Mutating a minibinder against CTP synthetase

The target was CTP synthetase from Halobacteriales.

Target sequence, possibly a single domain of the protein: MTMAVVAGPDEDGLGDALEVGGATVNRAGGTAARPQLEEAGIVDADLFVLTDARLATSIPVAKDLNPDVRVVVYARDTVPEFARGQAGHIVDPRLLDAETVAEELL

Starting binder sequence: SIEKKEKAVEKLLKEVIEFAEKYGDDEVKEYFKFILEQLKNLDKDEEPFKDFIENILDYLAILIKKNGEDEEVSNAYKEYKDEFYFILEAN

Here is the predicted structure of the unmutated complex.
């Protein structure tokens, strides 16, 4: 069973779509710093989903805690340059809806 | 005071950016530029400030580990990490 950690609001629905598709979704609170990522289970996660580009500092931490985690940015704002090389997928919610993206990730 | 600590953090962030630029590590340079921008909007309370510095310390720890075979670079990041830590602990 796929487990995903979501950082940021889920207003565009990727977290919900992943749950509908059968994944377990845990949500990292606050700034999604190391403690919040650990509490959400990032160490054992298959997916790390970022929905707010301002939380991008969580990406290096997530990869440190789980080098194999698949990083997906599903956010409307531009991803900072430092994070682009660490994300496996960068998707604009206005171009691909959550259901389509979830099907590709699962 | 928080204002005094914030000015010290701003100065130190600029020093790390200059180091990353001289070393040629664009990813690190862009990370700290992003952090510098976030500092401008940071809530001026003790807990948000502490959390902000702890995130910087965490990233520097990652950089030290990634640069372990380059003693000059890893030692520079260790020194920066110590400076940020001292700012956090100052009263």
């Amino acid at each position: 069973m796929t487990m995903a950690v979501v950082a940021g609001p889920d207003e565009d629905g990727l977290g919900d779509a992943l749950e509908v598709g059968g994944a377990t979704v845990n949500r990292a609170g606050g700034t999604a710093a190391r403690p919040q990522l650990e509490e959400a289970g990032i160490v054992d996660a298959d997916l790390f989903v970022l929905t707010d580009a301002r939380l991008a500092t969580s990406i290096p931490v997530a990869k440190d805690l789980n080098p194999d985690v698949r990083v997906v940015v599903y956010a409307r704002d531009t991803v900072p340059e430092f994070a682009r090389g660490q994300a496996g997928h960068i998707v604009d919610p206005r171009l691909l809806d959550a259901e389509t993206v979830a099907e590709e990730l699962l | 005071s928080i204002e005094k600590k914030e000015k010290a953090v701003e100065k130190l962030l600029k020093e790390v950016i200059e180091f990353a630029e001289k070393y040629g590590d664009d990813e690190v340079k862009e990370y700290f530029k992003f952090i510098l921008e976030q500092l401008k909007n940071l809530d001026k309370d003790e807990e948000p400030f502490k959390d902000f510095i702890e995130n910087i310390l965490d990233y520097l720890a990652i950089l030290i580990k990634k640069n372990g075979e380059d003693e000059e670079v890893s030692n520079a990041y260790k020194e920066y990490k110590d400076e940020f830590y001292f700012i956090l602990e100052a009263n």

All structures and binding outcomes described here were predicted by computation, and experiments might show something different.

The first variant combined E30D and I62V. In the starting binder, Glu30 on helix 2 lay against target Glu81, and Ile62 on helix 3 touched target Val61 and Asp64. Taken together, the mutations were predicted to make binding less tight, so the starting design remained the current lead. Asp30 hydrogen-bonded to the backbone of target Glu81 and Phe82, but Val62 no longer reached Val61, and binder Asp58 exchanged its salt bridge with target Arg34 for a backbone hydrogen bond. The losses may have outweighed the gains, although the effects of the two mutations could not be separated.

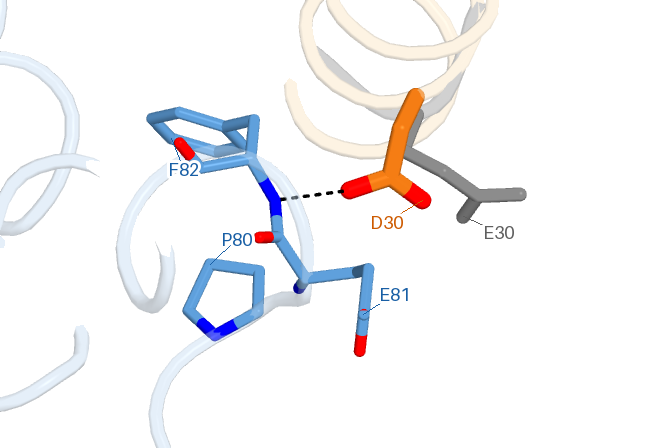
E30D beside target Pro80, Glu81 and Phe82, with the old side chain in gray, the new one in orange and target residues in blue. These views use one predicted model apiece and draw its polar contacts as dashes; some don't hold up in repeat predictions, and the text doesn't count them.

F34E replaced a phenylalanine on binder helix 2 that rested against target Arg54, Thr57, Pro80 and Phe82. Against the current lead, this variant lost heavily on predicted affinity. It could not be placed reliably on the target, so its contacts were unknown. Glutamate probably suited the site poorly because it lacks a broad nonpolar face and its charge is costly to remove from water.

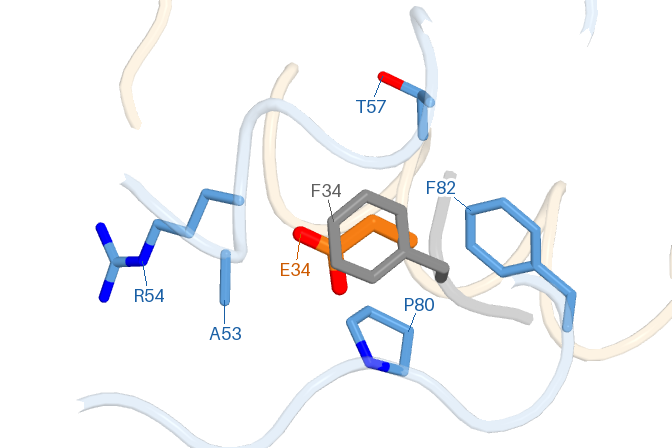
F34E with target Ala53, Arg54, Thr57, Pro80 and Phe82.

K65R changed a lysine on binder helix 3 that formed a salt bridge with target Asp64. In the predictions, the variant seemed to bind more strongly than the current lead, and K65R was carried forward. Arg65 kept the salt bridge, while also coming near the positive charge of target Arg34. Its broad guanidinium group may have paired with the aspartate well enough to offset that repulsion.

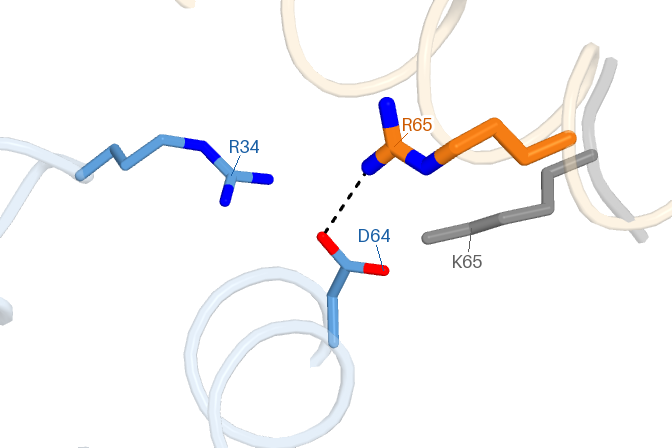
K65R with target Arg34 and Asp64.

The next variant joined Y31N and I62Y. Binder Tyr31 touched target Thr57, Pro60 and Phe82, while binder Ile62 met target Val61 and Asp64. With these mutations, the binder was expected to grip the target far worse. No dependable bound arrangement emerged. Removing a ring at position 31 could have left a gap, and adding one at position 62 could have caused crowding, but neither could be singled out.

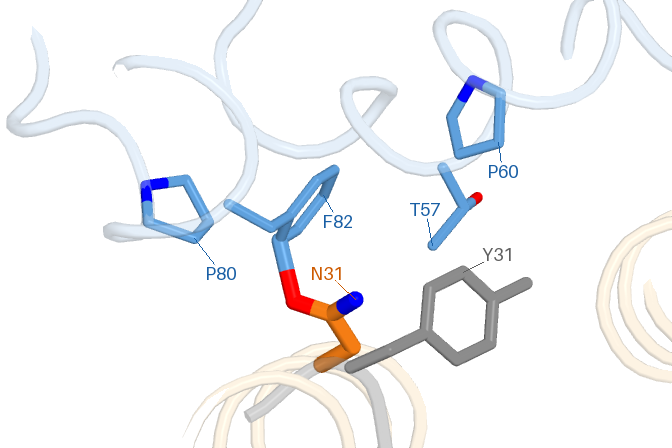
Y31N with target Thr57, Pro60, Pro80 and Phe82.

Y31W put a larger ring system in place of the same tyrosine, which lay against target Thr57, Pro60 and Phe82. Taken alone, it was predicted to make the variant bind far less tightly than the current lead. Trp31 touched Thr57 and Phe82 and hydrogen-bonded to the Thr57 backbone, but lost Pro60. Elsewhere, binder Ile35 reached Thr57, while binder Glu27 and Glu30 lost their contacts with target Gln86 and Glu81, respectively. These mixed changes did not clearly account for so large a drop.

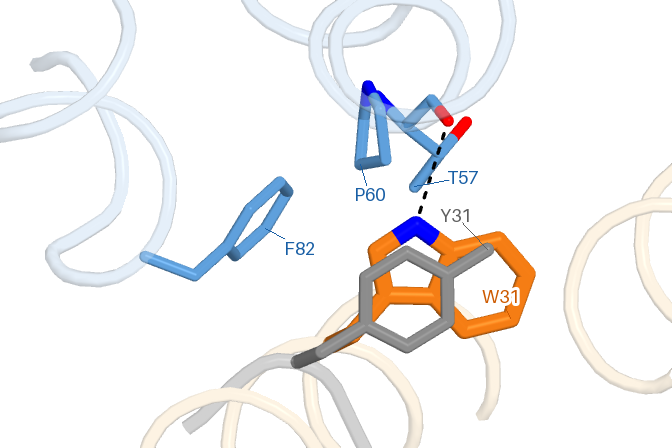
Y31W with target Thr57, Pro60 and Phe82.

E30S shortened binder Glu30, which in the current lead leaned on target Glu81 and Phe82. Against that lead, the variant won on predicted affinity, and E30S was retained alongside K65R. Ser30 hydrogen-bonded to the backbone of both target residues and still touched Phe82. A small, neutral hydroxyl could plausibly approach this backbone without bringing a negative charge up to Glu81. The gain came even though binder Asp26 now lay near Glu81 and binder Glu27 lost its hydrogen bond to target Gln86.

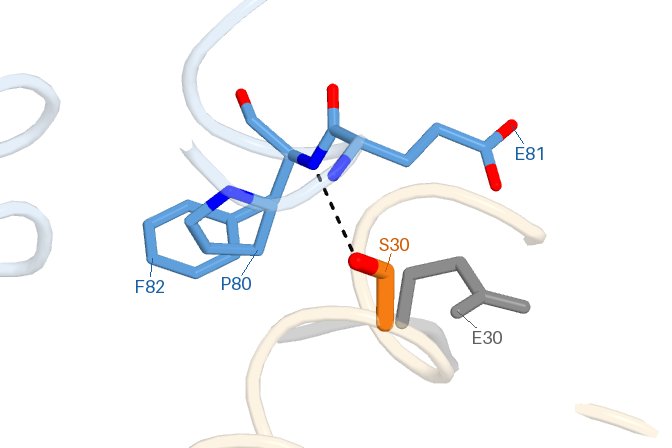
E30S with target Pro80, Glu81 and Phe82.

Y31S removed the ring of binder Tyr31, which now contacted target Thr57 and Phe82. As modelled, the variant seemed to bind far less strongly than the current lead. Its position on the target was too uncertain to assign contacts. Serine has a hydroxyl, as tyrosine does, so the result suggested that the reach and surface of the ring were what mattered.

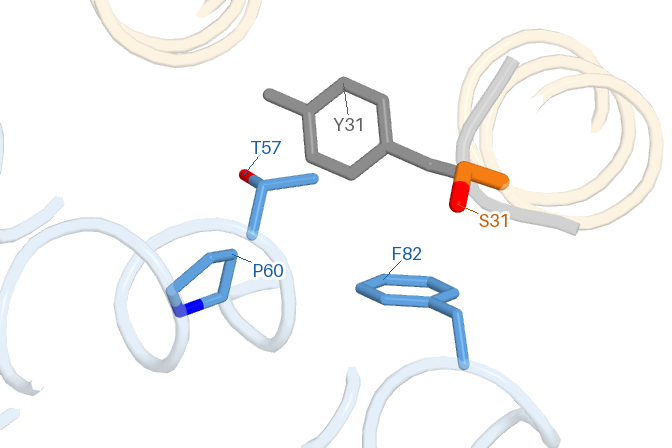
Y31S with target Thr57, Pro60 and Phe82.

Y31W was then tried in the lead containing Ser30, replacing the tyrosine that met target Thr57 and Phe82. With this mutation, the binder was predicted to grip the target far worse. Trp31 kept the same partners and binder Asn55 gained a hydrogen bond to Thr57, but the salt bridge between binder Asp58 and target Arg34 disappeared. In this background, the cost may have arisen away from the ring itself.

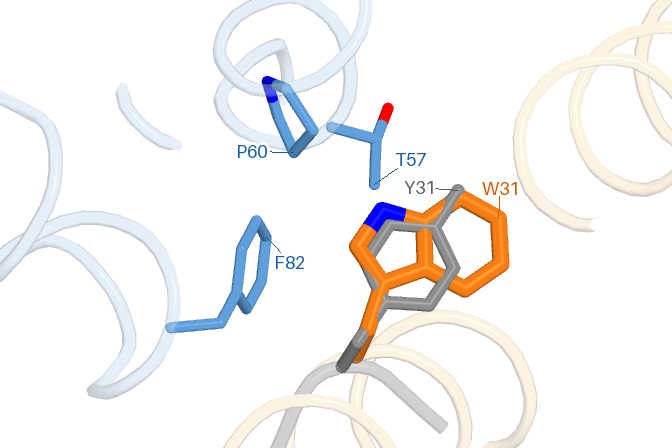
Y31W beside target Thr57, Pro60 and Phe82.

S74V and F86E were made together on binder helix 4, where neither Ser74 nor Phe86 had lasting contact with the target. Against the current lead, the variant won on computed affinity, and both mutations were carried forward. The new residues also made no consistent contact, so the interface offered no explanation. An indirect effect on the binder's fold or surface charge was possible, and neither mutation could be credited separately.

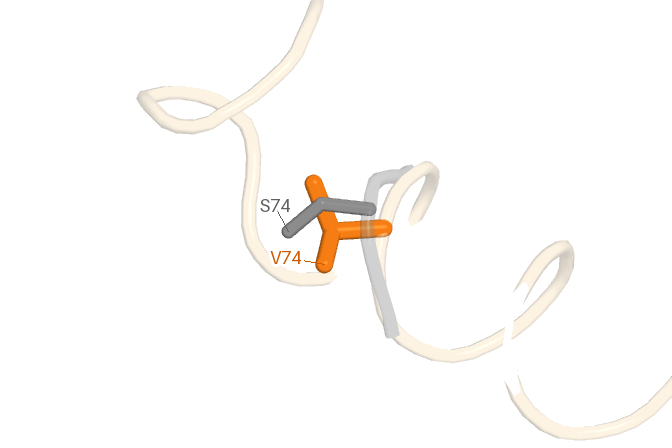
S74V, with no target residue near enough to be drawn.

E27D and F34Q both altered binder helix 2. Glu27 touched target Phe82, and Phe34 nestled among target Arg54, Ala56, Thr57, Pro80 and Phe82. Taken together, the mutations were expected to leave binding far less tight than in the current lead. Asp27 still met Phe82 but sat near the negative charge of target Glu81, and Gln34 lost Arg54 and Ala56. Binder Ile35 and Gln38 gained contacts with Thr57, while binder Ile62 parted from target Val61. Both repulsion and poorer packing could have contributed.

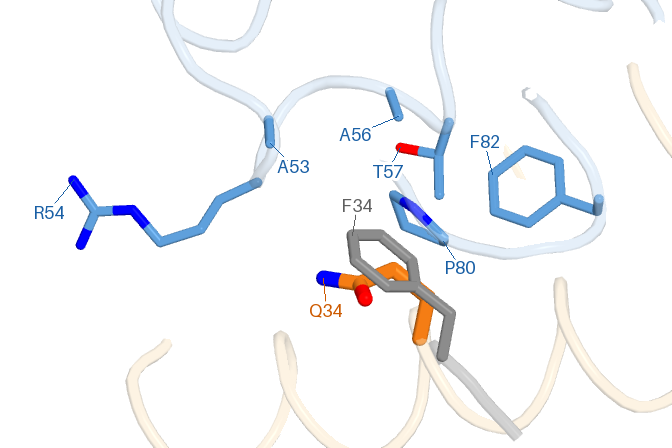
F34Q with target Ala53, Arg54, Ala56, Thr57, Pro80 and Phe82.

Y31W was next made in the lead carrying Val74 and Glu86, where binder Tyr31 still rested on target Thr57 and Phe82. In the predictions, the variant seemed to bind about as strongly as the current lead, and it was not adopted. Trp31 kept those partners, with no contacts changed elsewhere. Tryptophan thus appeared tolerable when the rest of the interface stayed intact, although its extra surface brought no evident benefit.

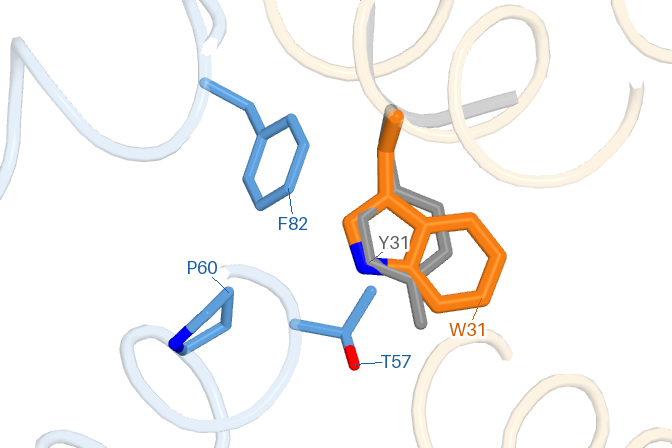
Y31W near target Thr57, Pro60 and Phe82.

Another variant paired Y31W with F52W. Binder Tyr31 touched target Thr57 and Phe82, whereas Phe52 on binder helix 3 had no regular partner on the target. With both tryptophans, the binder was predicted to grip worse than the current lead. Trp31 preserved the tyrosine's contacts and Trp52 gained none. Because Y31W alone had made little difference in this lead, the loss pointed to F52W or to the combination, for reasons the contacts did not reveal.

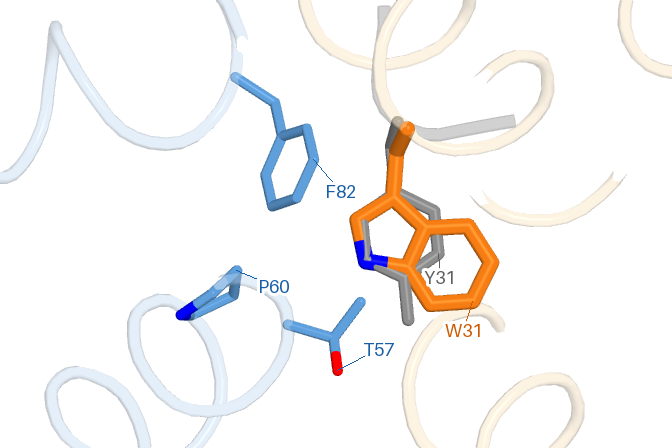
Y31W alongside target Thr57, Pro60 and Phe82.

P48E and N55T changed binder helix 3, where Pro48 made no sustained target contact and Asn55 only grazed target Thr31 and Ala33. Taken as a pair, they were predicted to leave binding about as tight as in the current lead, and neither was kept. Glu48 found no steady partner, while binder Thr55 settled against target Thr57. An added contact evidently did not guarantee a better design.

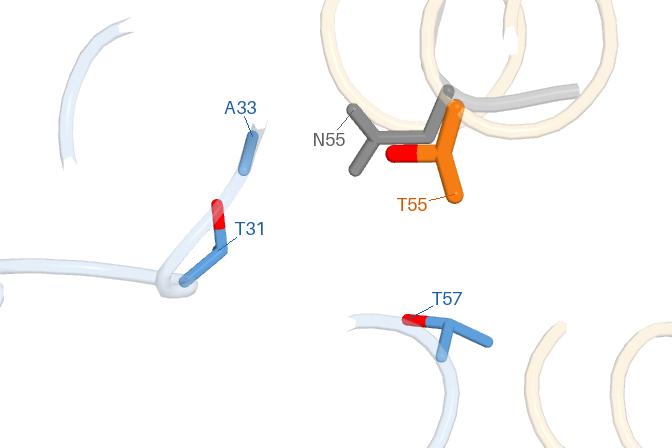
N55T with target Thr31, Ala33 and Thr57.

E71K reversed the charge of Glu71 on binder helix 4, a residue with no persistent target contact. Against the current lead, the variant roughly tied on predicted affinity, and the lead was unchanged. Lys71 likewise stayed out of the interface, which probably explained why its charge mattered little.

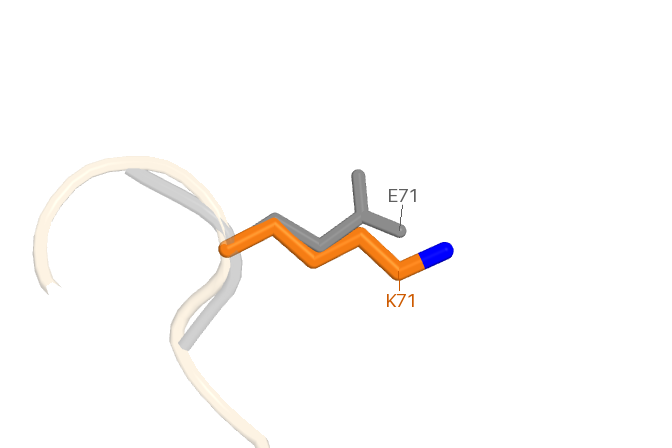
E71K, with no target residue close enough to be shown.

S30R replaced the binder serine that hydrogen-bonded to the backbone of target Glu81 and Phe82 and lay against Phe82. As modelled, the variant seemed to bind less strongly than the current lead. Arg30 touched both residues but lost the backbone hydrogen bonds, and it formed no salt bridge with Glu81 despite their opposite charges. Binder Glu27 regained its hydrogen bond to target Gln86, apparently without making up the difference. A close fit to the backbone probably mattered more here than complementary charge.

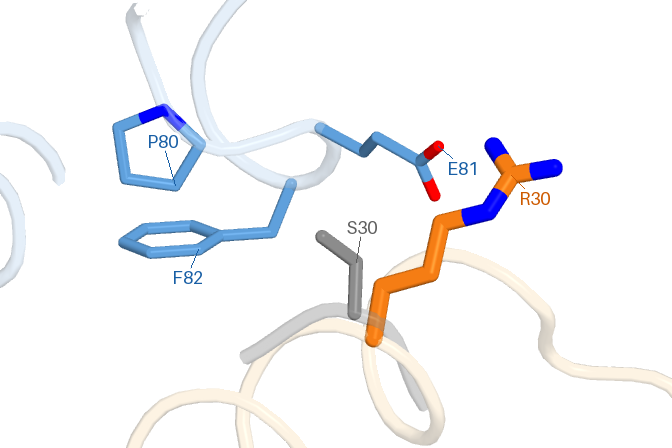
S30R with target Pro80, Glu81 and Phe82.

F34Q was made by itself, replacing the binder ring that contacted target Arg54, Ala56, Thr57, Pro80 and Phe82. Taken alone, it was predicted to make binding far less tight than in the current lead. Gln34 again lost Arg54 and Ala56, while binder Ile35 touched Thr57 and binder Gln38 hydrogen-bonded to it. F34Q was therefore sufficient for a large loss without E27D. Since neutral glutamine fared badly, as glutamate had, the likely common cause was the missing aromatic ring.

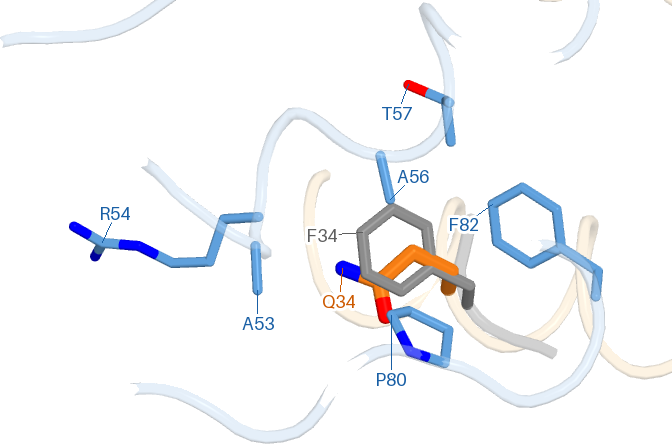
F34Q beside target Ala53, Arg54, Ala56, Thr57, Pro80 and Phe82.

The best design overall carried E30S, K65R, S74V and F86E. It was predicted to bind far better than the starting design, and its interface was modelled with confidence.

Final binder sequence: SIEKKEKAVEKLLKEVIEFAEKYGDDEVKSYFKFILEQLKNLDKDEEPFKDFIENILDYLAILIRKNGEDEEVVNAYKEYKDEFYEILEAN

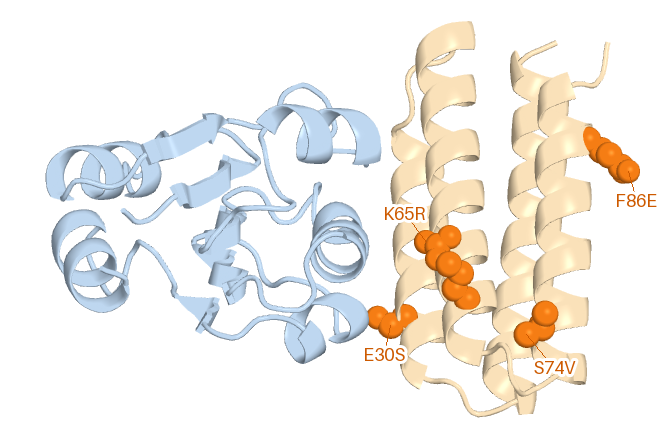
The whole final complex, with the target in pale blue, the binder in pale orange and the side chains that differ from the start as orange spheres.

The predictions favored a binder whose helix 2 laid aromatic side chains over the target surface around Thr57, Pro80 and Phe82. Binder position 34 did best with phenylalanine, which also reached target Arg54 and Ala56, and position 31 was most dependable as tyrosine. Beside them, position 30 favored a small, neutral serine that could hydrogen-bond to the backbone of target Glu81 and Phe82. Binder Glu27 and Gln38 flanked this group, touching target Phe82 and the backbone of target Arg54, respectively.

On binder helix 3, the predictions preferred arginine to lysine at position 65, opposite target Asp64. The best design also retained Asp58 in a salt bridge with target Arg34, Tyr59 against target Pro60, and Ile62 against target Val61 and Asp64, although none of these was mutated alone. The changes to avoid were nonaromatic polar residues at binder positions 31 and 34, arginine at 30, and tryptophan at 31, which at best broke even. The paired Val74 and Glu86 on binder helix 4 were favored as well, suggesting that positions outside the interface were also worth exploring.